# Substitutions in an antibody Fv against a DUF3572 family protein

Target, a DUF3572 family protein from Labrys: MSVRLPQNFSPAAARTALDVLGAEIRVEKAASLERAGEAAGRAMAALHAASPDDPDRPRLLGDAADAVYGYFIQRELMGMASHGGVIRELRIPPEVLVRLGVRR

Starting Fv: VH: QVQLVQSGAEVKKPGASVKVSCKGSGYTFKLYFVHWVRQAPGQRLEWIGEIFPLDSDTYYNQKFKGRVTLTVDISASTAYMELSSLRSEDTAVYYCARGSLLRGGNWALDVWGQGTLVTVSS VL: DVVMTQSPLSLPVTPGEPASISCRSSQSLLDKRGLNNLNWYLQKPGQSPQLLIYGASNRFSGVPDRFSGSGSGTDFTLKISRVEAEDVGVYYCMQVFQLPLTFGQGTKVEIK

A model of the two together, with the target as the first chain:
């Protein structure tokens, strides 16, 4: 990851700029994780609300798998390698888990 | 047929360790929680902990934290519970159970192993 | 920990008569999705526990319709409309609302 240094600044100003950039990156990563978790939650809620014979259920299942996959990736980027707690809390069934990472 | 088959009875002395196995068959082992529960003679059922085999994520009842270790071997479809520093009050039947998400999004322990008697005596 | 309390602890019954078992939790088991995280198990003599009722009121596959569950929040009831000899054993309620998962003391149902 490259950092562009402002022109005409002192070495102390350079450290301050890098500190600010580091903080902004951490805030963006936390926001991305939060958005991914909310998206997974909404997709799982939509899947759970659908009746078993809903003609739209295959699409909802795919949407849930995509959202959960994205959330797990964001968790791993933040250093969270284990997802059992999220699986329990979001009530992620095996039918979603077998579809993680499958292109449609 | 979904089945959980446990290892046989064990007799141990205080201070020893025991490792109980639980082999799952008839389902995709790595995608379901495995729970461990024990029952001392004349006592209620007591939850020990759970493990999610796919990523080995574990949660322990605080009463057993530090003495119990849950592991899995996905290739063998087998879960293990190891309990160390055994005491006479650890004498119990130890069960594994599959944690499933049933209709309506309800968690339940729907399939149980046959139980493993662990006797701790001097 | 969520404390689960059953009553009665011993329930002698005459075959063909109804039976009723109460379970109370120290806090509500009703979650934000409207699910009651309470299950009922039967442990027949010499056997592992078997699931009867999940989500307070849903019969598990293969469970006879003489078994029914009701209640919400902190108060739950298991009813057997006509007790049969094969219903003998210890009945447990179990909360699956939060870790650690916890069981009631058990209710021993036996033929008198």
């Amino acid at each position: 990851m490259s950092v562009r240094l402002p022109q005409n600044f002192s070495p102390a100003a350079a450290r301050t700029a890098l500190d600010v950039l580091g903080a902004e990156i951490r805030v963006e990563k936390a926001a991305s994780l939060e958005r991914a978790g909310e998206a997974a939650g909404r997709a799982m809620a939509a899947l759970h609300a659908a009746s078993p014979d809903d003609p739209d259920r295959p699409r909802l299942l795919g949407d849930a798998a995509d959202a959960v996959y994205g959330y797990f990736i964001q968790r791993e980027l933040m250093g969270m390698a284990s997802h059992g707690g999220v699986i329990r809390e979001l009530r992620i069934p095996p039918e979603v888990l077998v579809r993680l990472g499958v292109r449609r | 047929q979904v089945q959980l088959v446990q290892s046989g009875a064990e007799v141990k002395k205080p201070g020893a360790s025991v490792k109980v196995s639980c082999k799952g068959s008839g389902y995709t082992f790595k995608l379901y929680f495995v729970h461990w529960v024990r029952q001392a003679p004349g006592q209620r059922l007591e939850w020990i902990g759970e493990i999610f085999p796919l990523d080995s994520d574990t949660y322990y009842n605080q009463k057993f934290k530090g003495r119990v270790t849950l592991t899995v071997d996905i290739s063998a479809s087998t879960a293990y519970m190891e309990l160390s520093s055994l005491r006479s009050e650890d004498t119990a039947v130890y069960y594994c159970a599959r944690g499933s998400l049933l209709r309506g999004g309800n968690w339940a322990l729907d399939v149980w192993g046959q139980g493993t008697l662990v006797t701790v005596s001097s | 920990d969520v404390v689960m309390t059953q009553s009665p602890l011993s329930l002698p019954v005459t075959p063909g008569e109804p039976a009723s078992i109460s379970c109370r939790s120290s806090q509500s088991l009703l979650d934000k999705r409207g699910l009651n995280n309470l299950n009922w198990y039967l442990q027949k003599p010499g056997q592992s526990p078997q699931l009867l009722i999940y989500g307070a009121s849903n019969r598990f596959s293969g469970v006879p319709d003489r078994f029914s569950g009701s209640g919400s929040g902190t108060d739950f009831t298991l009813k057997i409309s006509r007790v049969e000899a094969e219903d003998v054993g210890v009945y447990y309620c179990m909360q699956v609302f939060q870790l650690p998962l916890t069981f009631g003391q058990g209710t021993k149902v036996e033929i008198k």

Binder residues are labelled heavy or light and numbered sequentially along each chain. All structures and binding outcomes here are computed predictions, not experimental measurements.

The site spans helix and loop residues from target S82 to V98. Heavy D55 and D57 hydrogen bond to the target backbone at H83 to G85, heavy F33 and F52 cover target G84 and I87, and heavy L31 and Y32 meet target P94. Target R88 forms a salt bridge with heavy E50, target R91 forms one with light D31, and heavy W107 lies against both arginines. Each trial modifies the template, the best design so far.

## Trial 1: heavy F33D/F52R

Heavy F33D/F52R is predicted to impair binding severely. In the template, these CDR-H1 and CDR-H2 rings rest on target G84 and I87, with heavy F33 also reaching target R88. The variant cannot be placed reliably. Charged groups probably suit this largely nonpolar patch poorly, though their separate effects are unknown.

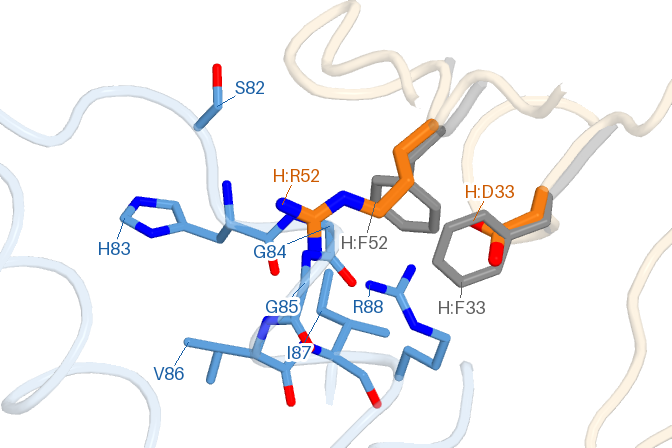
Heavy F33D/F52R laid onto the template's pose near target S82 to R88, with old side chains gray, new ones orange and target residues blue. In every panel, a dashed line is a polar contact in that particular model; only those that persist from model to model count as bonds in the text.

## Trial 2: heavy F52L

Heavy F52L alone is also predicted to impair binding greatly, leaving no dependable pose. Leucine is hydrophobic but lacks a flat ring. Glycine leaves its backbone exposed, so target G84 and nearby I87 may be better covered by a broad aromatic face.

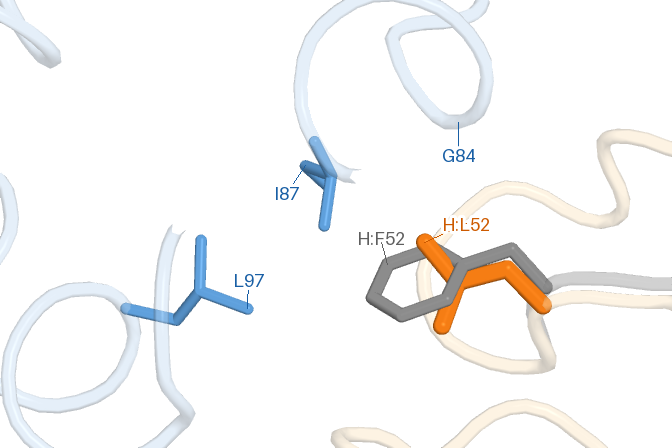
Heavy F52L with target G84, I87 and L97.

## Trial 3: heavy F33R/Y59A

For heavy F33R/Y59A, the prediction is much weaker binding and an uncertain pose. Arginine replaces a ring that lay against target R88, possibly bringing like charges together. Heavy Y59 in CDR-H2 only grazes that residue in the template, but its loss may contribute too.

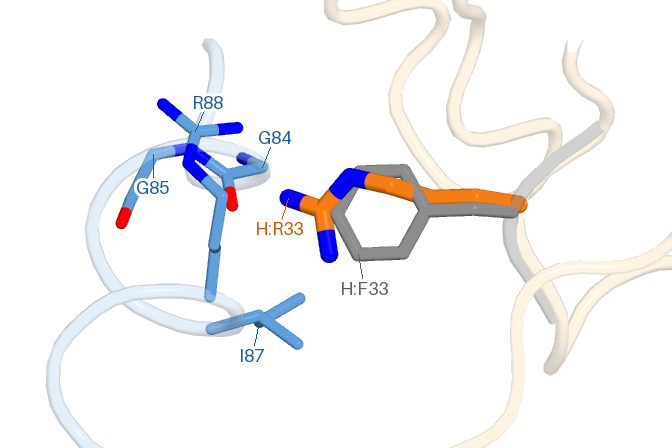
Heavy F33R laid onto the template's pose beside target G84, G85, I87 and R88.

## Trial 4: heavy F33W

Heavy F33W is predicted to impair binding sharply. The side chain remains aromatic, yet no convincing complex emerges. The larger indole may not fit where phenylalanine meets target G84, I87 and R88, suggesting that shape matters as well as chemistry.

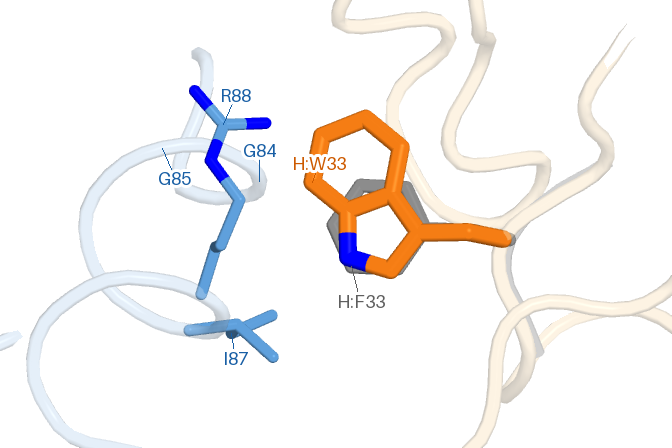
Heavy F33W with target G84, G85, I87 and R88.

## Trial 5: light R33N

Light R33N is predicted to improve binding and enters the template. The original CDR-L1 arginine holds a positive charge close to target R91, whereas the neutral asparagine rests against that residue. Relief of charge repulsion is the likely benefit.

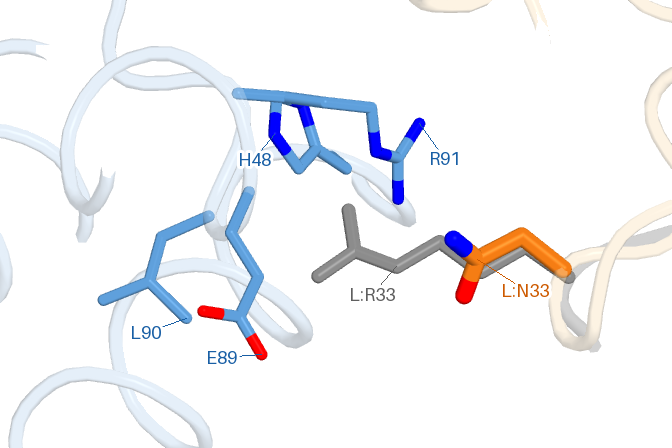
Light R33N with target H48, E89, L90 and R91.

## Trial 6: heavy L31I/G105R

Heavy L31I/G105R greatly impairs predicted binding. In the template, heavy L31 in CDR-H1 contacts target P94 and L97, while heavy G105 in CDR-H3 brushes target R91. The variant's placement is unreliable. Isoleucine's branching near the backbone could spoil the hydrophobic fit, or the new arginine could repel target R91.

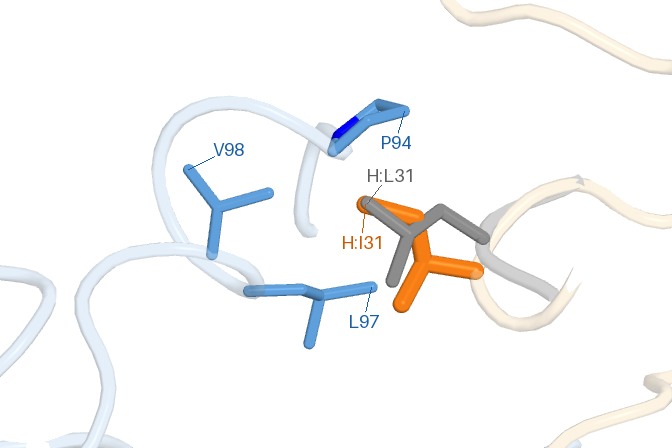
Heavy L31I with target P94, L97 and V98.

## Trial 7: heavy L31I/F52V

A large predicted loss of binding follows heavy L31I/F52V, with no trustworthy pose. Valine, like leucine in trial 2, removes the ring beside target I87, which could be enough to explain the result. Heavy L31I again comes with another substitution, so its own effect is unresolved.

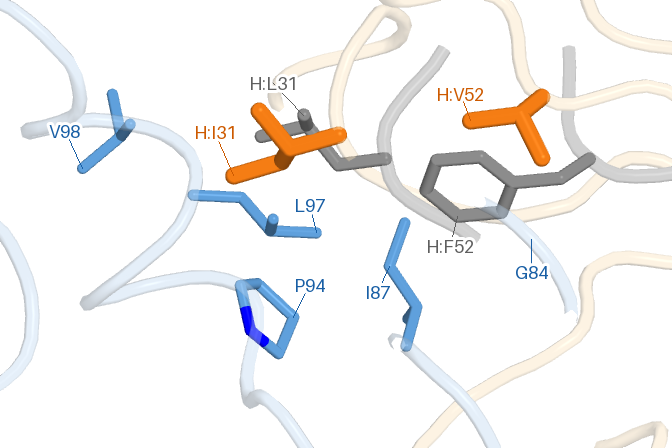
Heavy L31I/F52V with target G84, I87, P94, L97 and V98.

## Trial 8: heavy S56A/N106Q

Heavy S56A/N106Q is predicted to improve binding greatly, and both substitutions join light R33N in the template. Heavy position 56 in CDR-H2 has no persistent target contact as serine or alanine. In CDR-H3, the longer glutamine just reaches target R91, where asparagine made no steady contact. So light a touch does not explain the gain; either substitution might act through loop shape.

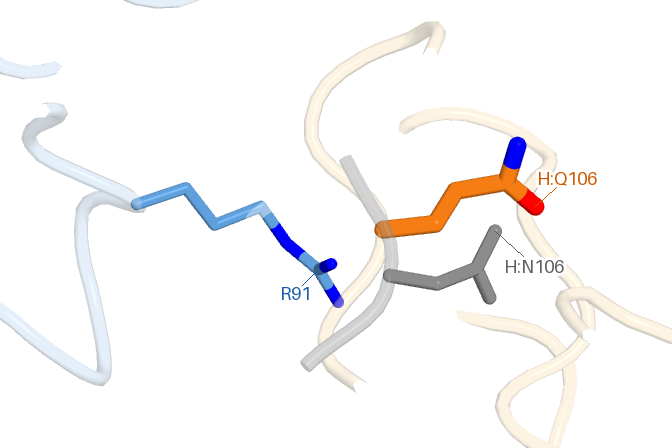
Heavy N106Q with target R91.

## Trial 9: heavy Y32R/F52L

With heavy Y32R/F52L, predicted binding falls steeply. Arginine keeps the tyrosine's contact with target P94. Heavy F52 now lies against target I87 and L97 in the template, but leucine only skims target G84 and I87. Heavy F33 also loses target I87, while heavy Y59 gains contact with target G84 and a hydrogen bond to the backbone of target G85. Poorer coverage of target I87 is a plausible cause, consistent with trial 2, although heavy Y32R may add to it.

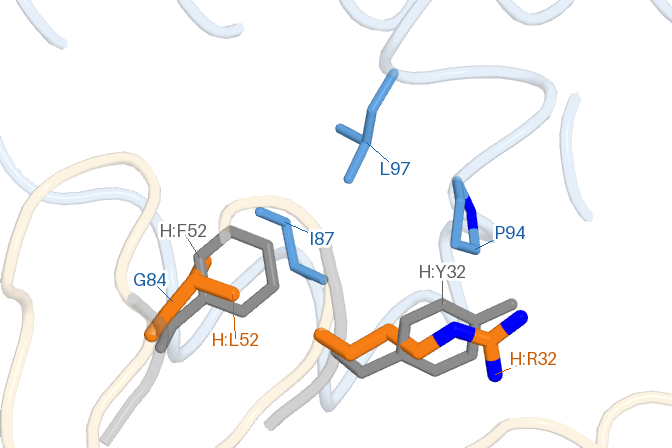
Heavy Y32R/F52L with target G84, I87, P94 and L97.

## Trial 10: heavy L101V/light N37W

Heavy L101V/light N37W is predicted to impair binding. The CDR-H3 leucine spans target R91, I92 and P93, and the shorter valine misses I92. In CDR-L1, tryptophan leans on target R91 but gives up the asparagine's hydrogen bond to it.

The salt bridge from light D31 to target R91 and the hydrogen bond from heavy D57 to target S82 also disappear. New contacts, from heavy E50 to target R88 and from heavy F52 and D55 to target G84, apparently do not compensate.

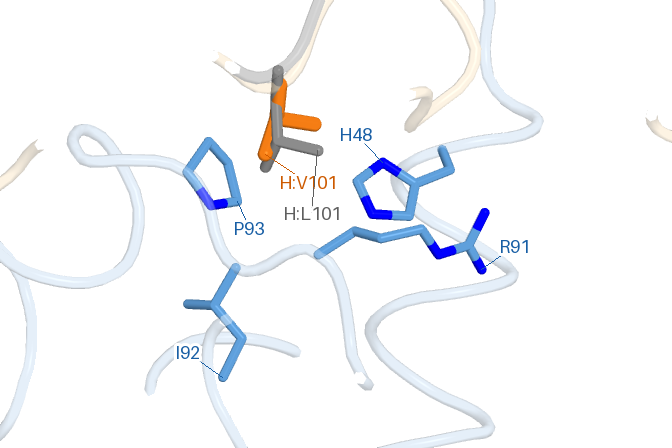
Heavy L101V with target H48, R91, I92 and P93.

## Trial 11: heavy D55S/W107Q

Heavy D55S/W107Q is expected to impair binding severely, and the bound arrangement becomes uncertain. In the template, heavy D55 touches target S82 and hydrogen bonds to the backbone of target H83. Heavy W107 in CDR-H3 lies against target R88 and R91 and hydrogen bonds to the former's backbone. Glutamine can donate a hydrogen bond but probably cannot replace the indole's broad surface.

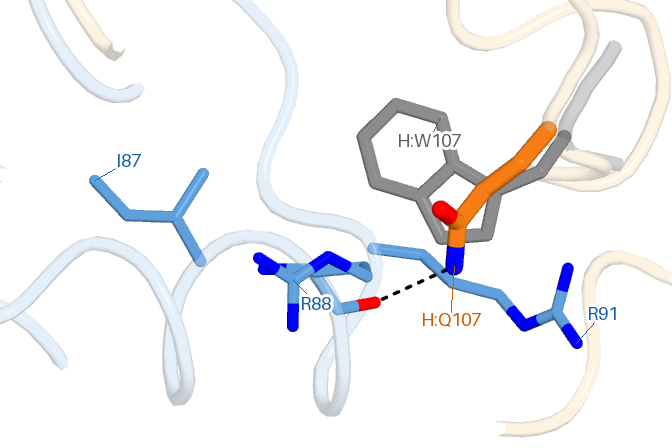
Heavy W107Q with target I87, R88 and R91.

## Trial 12: heavy G99A/light V96T

Predicted binding improves with heavy G99A/light V96T, and both are carried into the template. Neither position, in CDR-H3 and CDR-L3 respectively, contacts the target steadily before or after. Elsewhere, heavy E50 gains packing against target R88, and heavy D55 gains a hydrogen bond to the backbone of target G84. The effect seems indirect, perhaps through loop support, and cannot be assigned to either substitution.

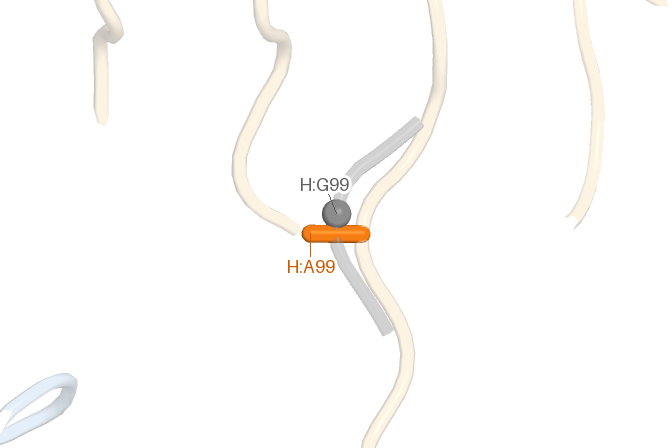
Heavy G99A, with no target residue near enough to be drawn.

## Trial 13: heavy D55G

Heavy D55G leaves predicted binding about the same, and the template keeps aspartate. Glycine gives up the CDR-H2 side chain's hydrogen bonds to the backbone of target H83 and G84 and only grazes target S82. Those bonds may do little more than repay the cost of stripping water from a carboxylate.

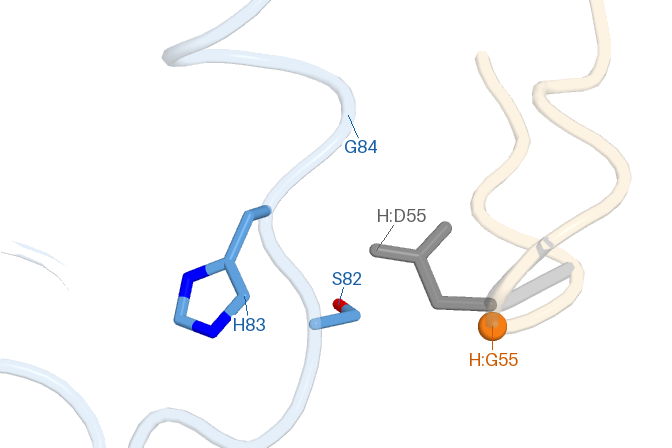
Heavy D55G with target S82, H83 and G84.

## Trial 14: heavy G105F/light D31S

Heavy G105F/light D31S is predicted to impair binding greatly. Phenylalanine keeps the glycine's backbone hydrogen bond to target R91 and adds contact with target H48 and P93, while serine loses the salt bridge to target R91. The pose shifts, heavy D57 loses its hydrogen bond to target S82, and heavy L101 leaves target I92. The bulky ring may gain its contacts by displacing the Fv, although the serine could share responsibility.

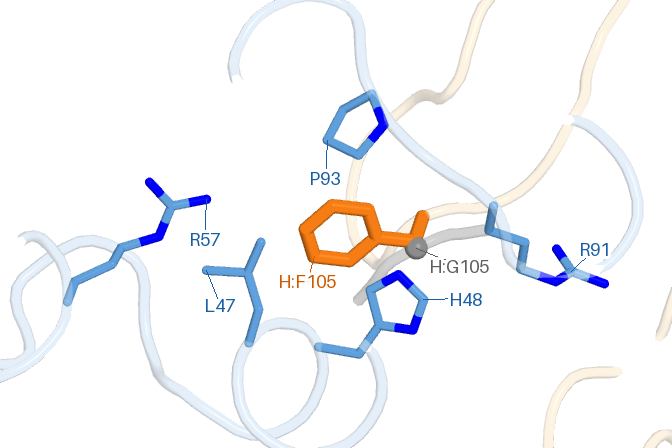
Heavy G105F with target L47, H48, R57, R91 and P93.

## Trial 15: light D31N

Light D31N makes little difference to predicted binding and is not adopted. The salt bridge to target R91 dwindles to a slight touch, and heavy D55 loses its hydrogen bond to the backbone of target G84. The charge thus appears dispensable, which suggests that losing the salt bridge does not by itself explain trial 14.

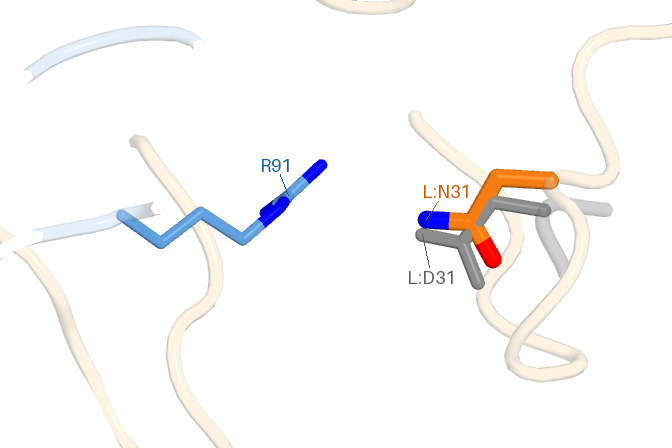
Light D31N with target R91.

## Trial 16: heavy W107E/light N37T

For heavy W107E/light N37T, predicted binding is far weaker, with no reliable pose. Glutamate might seem a match for target R88 and R91, but it removes the indole that lies against both. Threonine may also be too short to keep the asparagine's hydrogen bond to target R91. Either loss could matter.

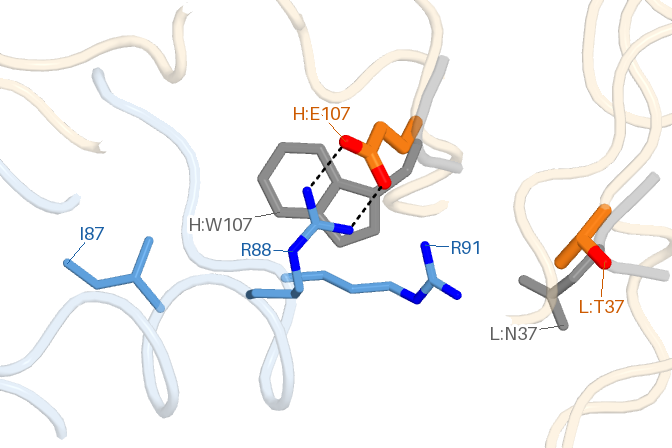
Heavy W107E/light N37T with target I87, R88 and R91.

## The resulting design

The best design carries heavy S56A/G99A/N106Q and light R33N/V96T. It is predicted to bind far better than the starting Fv, with a confidently modelled interface.

Final Fv: VH: QVQLVQSGAEVKKPGASVKVSCKGSGYTFKLYFVHWVRQAPGQRLEWIGEIFPLDADTYYNQKFKGRVTLTVDISASTAYMELSSLRSEDTAVYYCARASLLRGGQWALDVWGQGTLVTVSS VL: DVVMTQSPLSLPVTPGEPASISCRSSQSLLDKNGLNNLNWYLQKPGQSPQLLIYGASNRFSGVPDRFSGSGSGTDFTLKISRVEAEDVGVYYCMQTFQLPLTFGQGTKVEIK

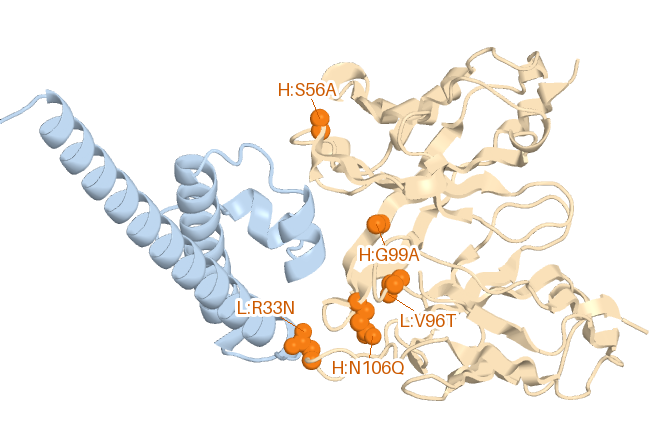
The whole final complex, with the target pale blue, the binder pale orange and side chains that differ from the start as orange spheres.

## What this target wants from a binder

The predictions most clearly favor phenylalanine at heavy 33 and 52, together covering target G84, I87, R88 and L97. Even tryptophan at heavy 33 or leucine at heavy 52 is strongly disfavored. Heavy L31 and Y32 extend this surface to target P94.

Around target R88 and R91, the favored arrangement has a broad indole at heavy 107, leucine at heavy 101, glycine at heavy 105 and a hydrogen-bonding asparagine at light 37, though this evidence comes from paired substitutions. Acidic heavy E50 pairs with target R88, and heavy D57 hydrogen bonds to target S82, G84 and G85; neither is tested by substitution. By contrast, heavy D55 and light D31 can each lose their charge at little predicted cost.

The predictions also favor neutral asparagine at light 33, and the modest pairs heavy S56A/N106Q and heavy G99A/light V96T, which make little direct contact. They argue against placing positive charge beside target R91, resizing or charging the central aromatics and, more tentatively, adding bulky rings at heavy 105 or light 37.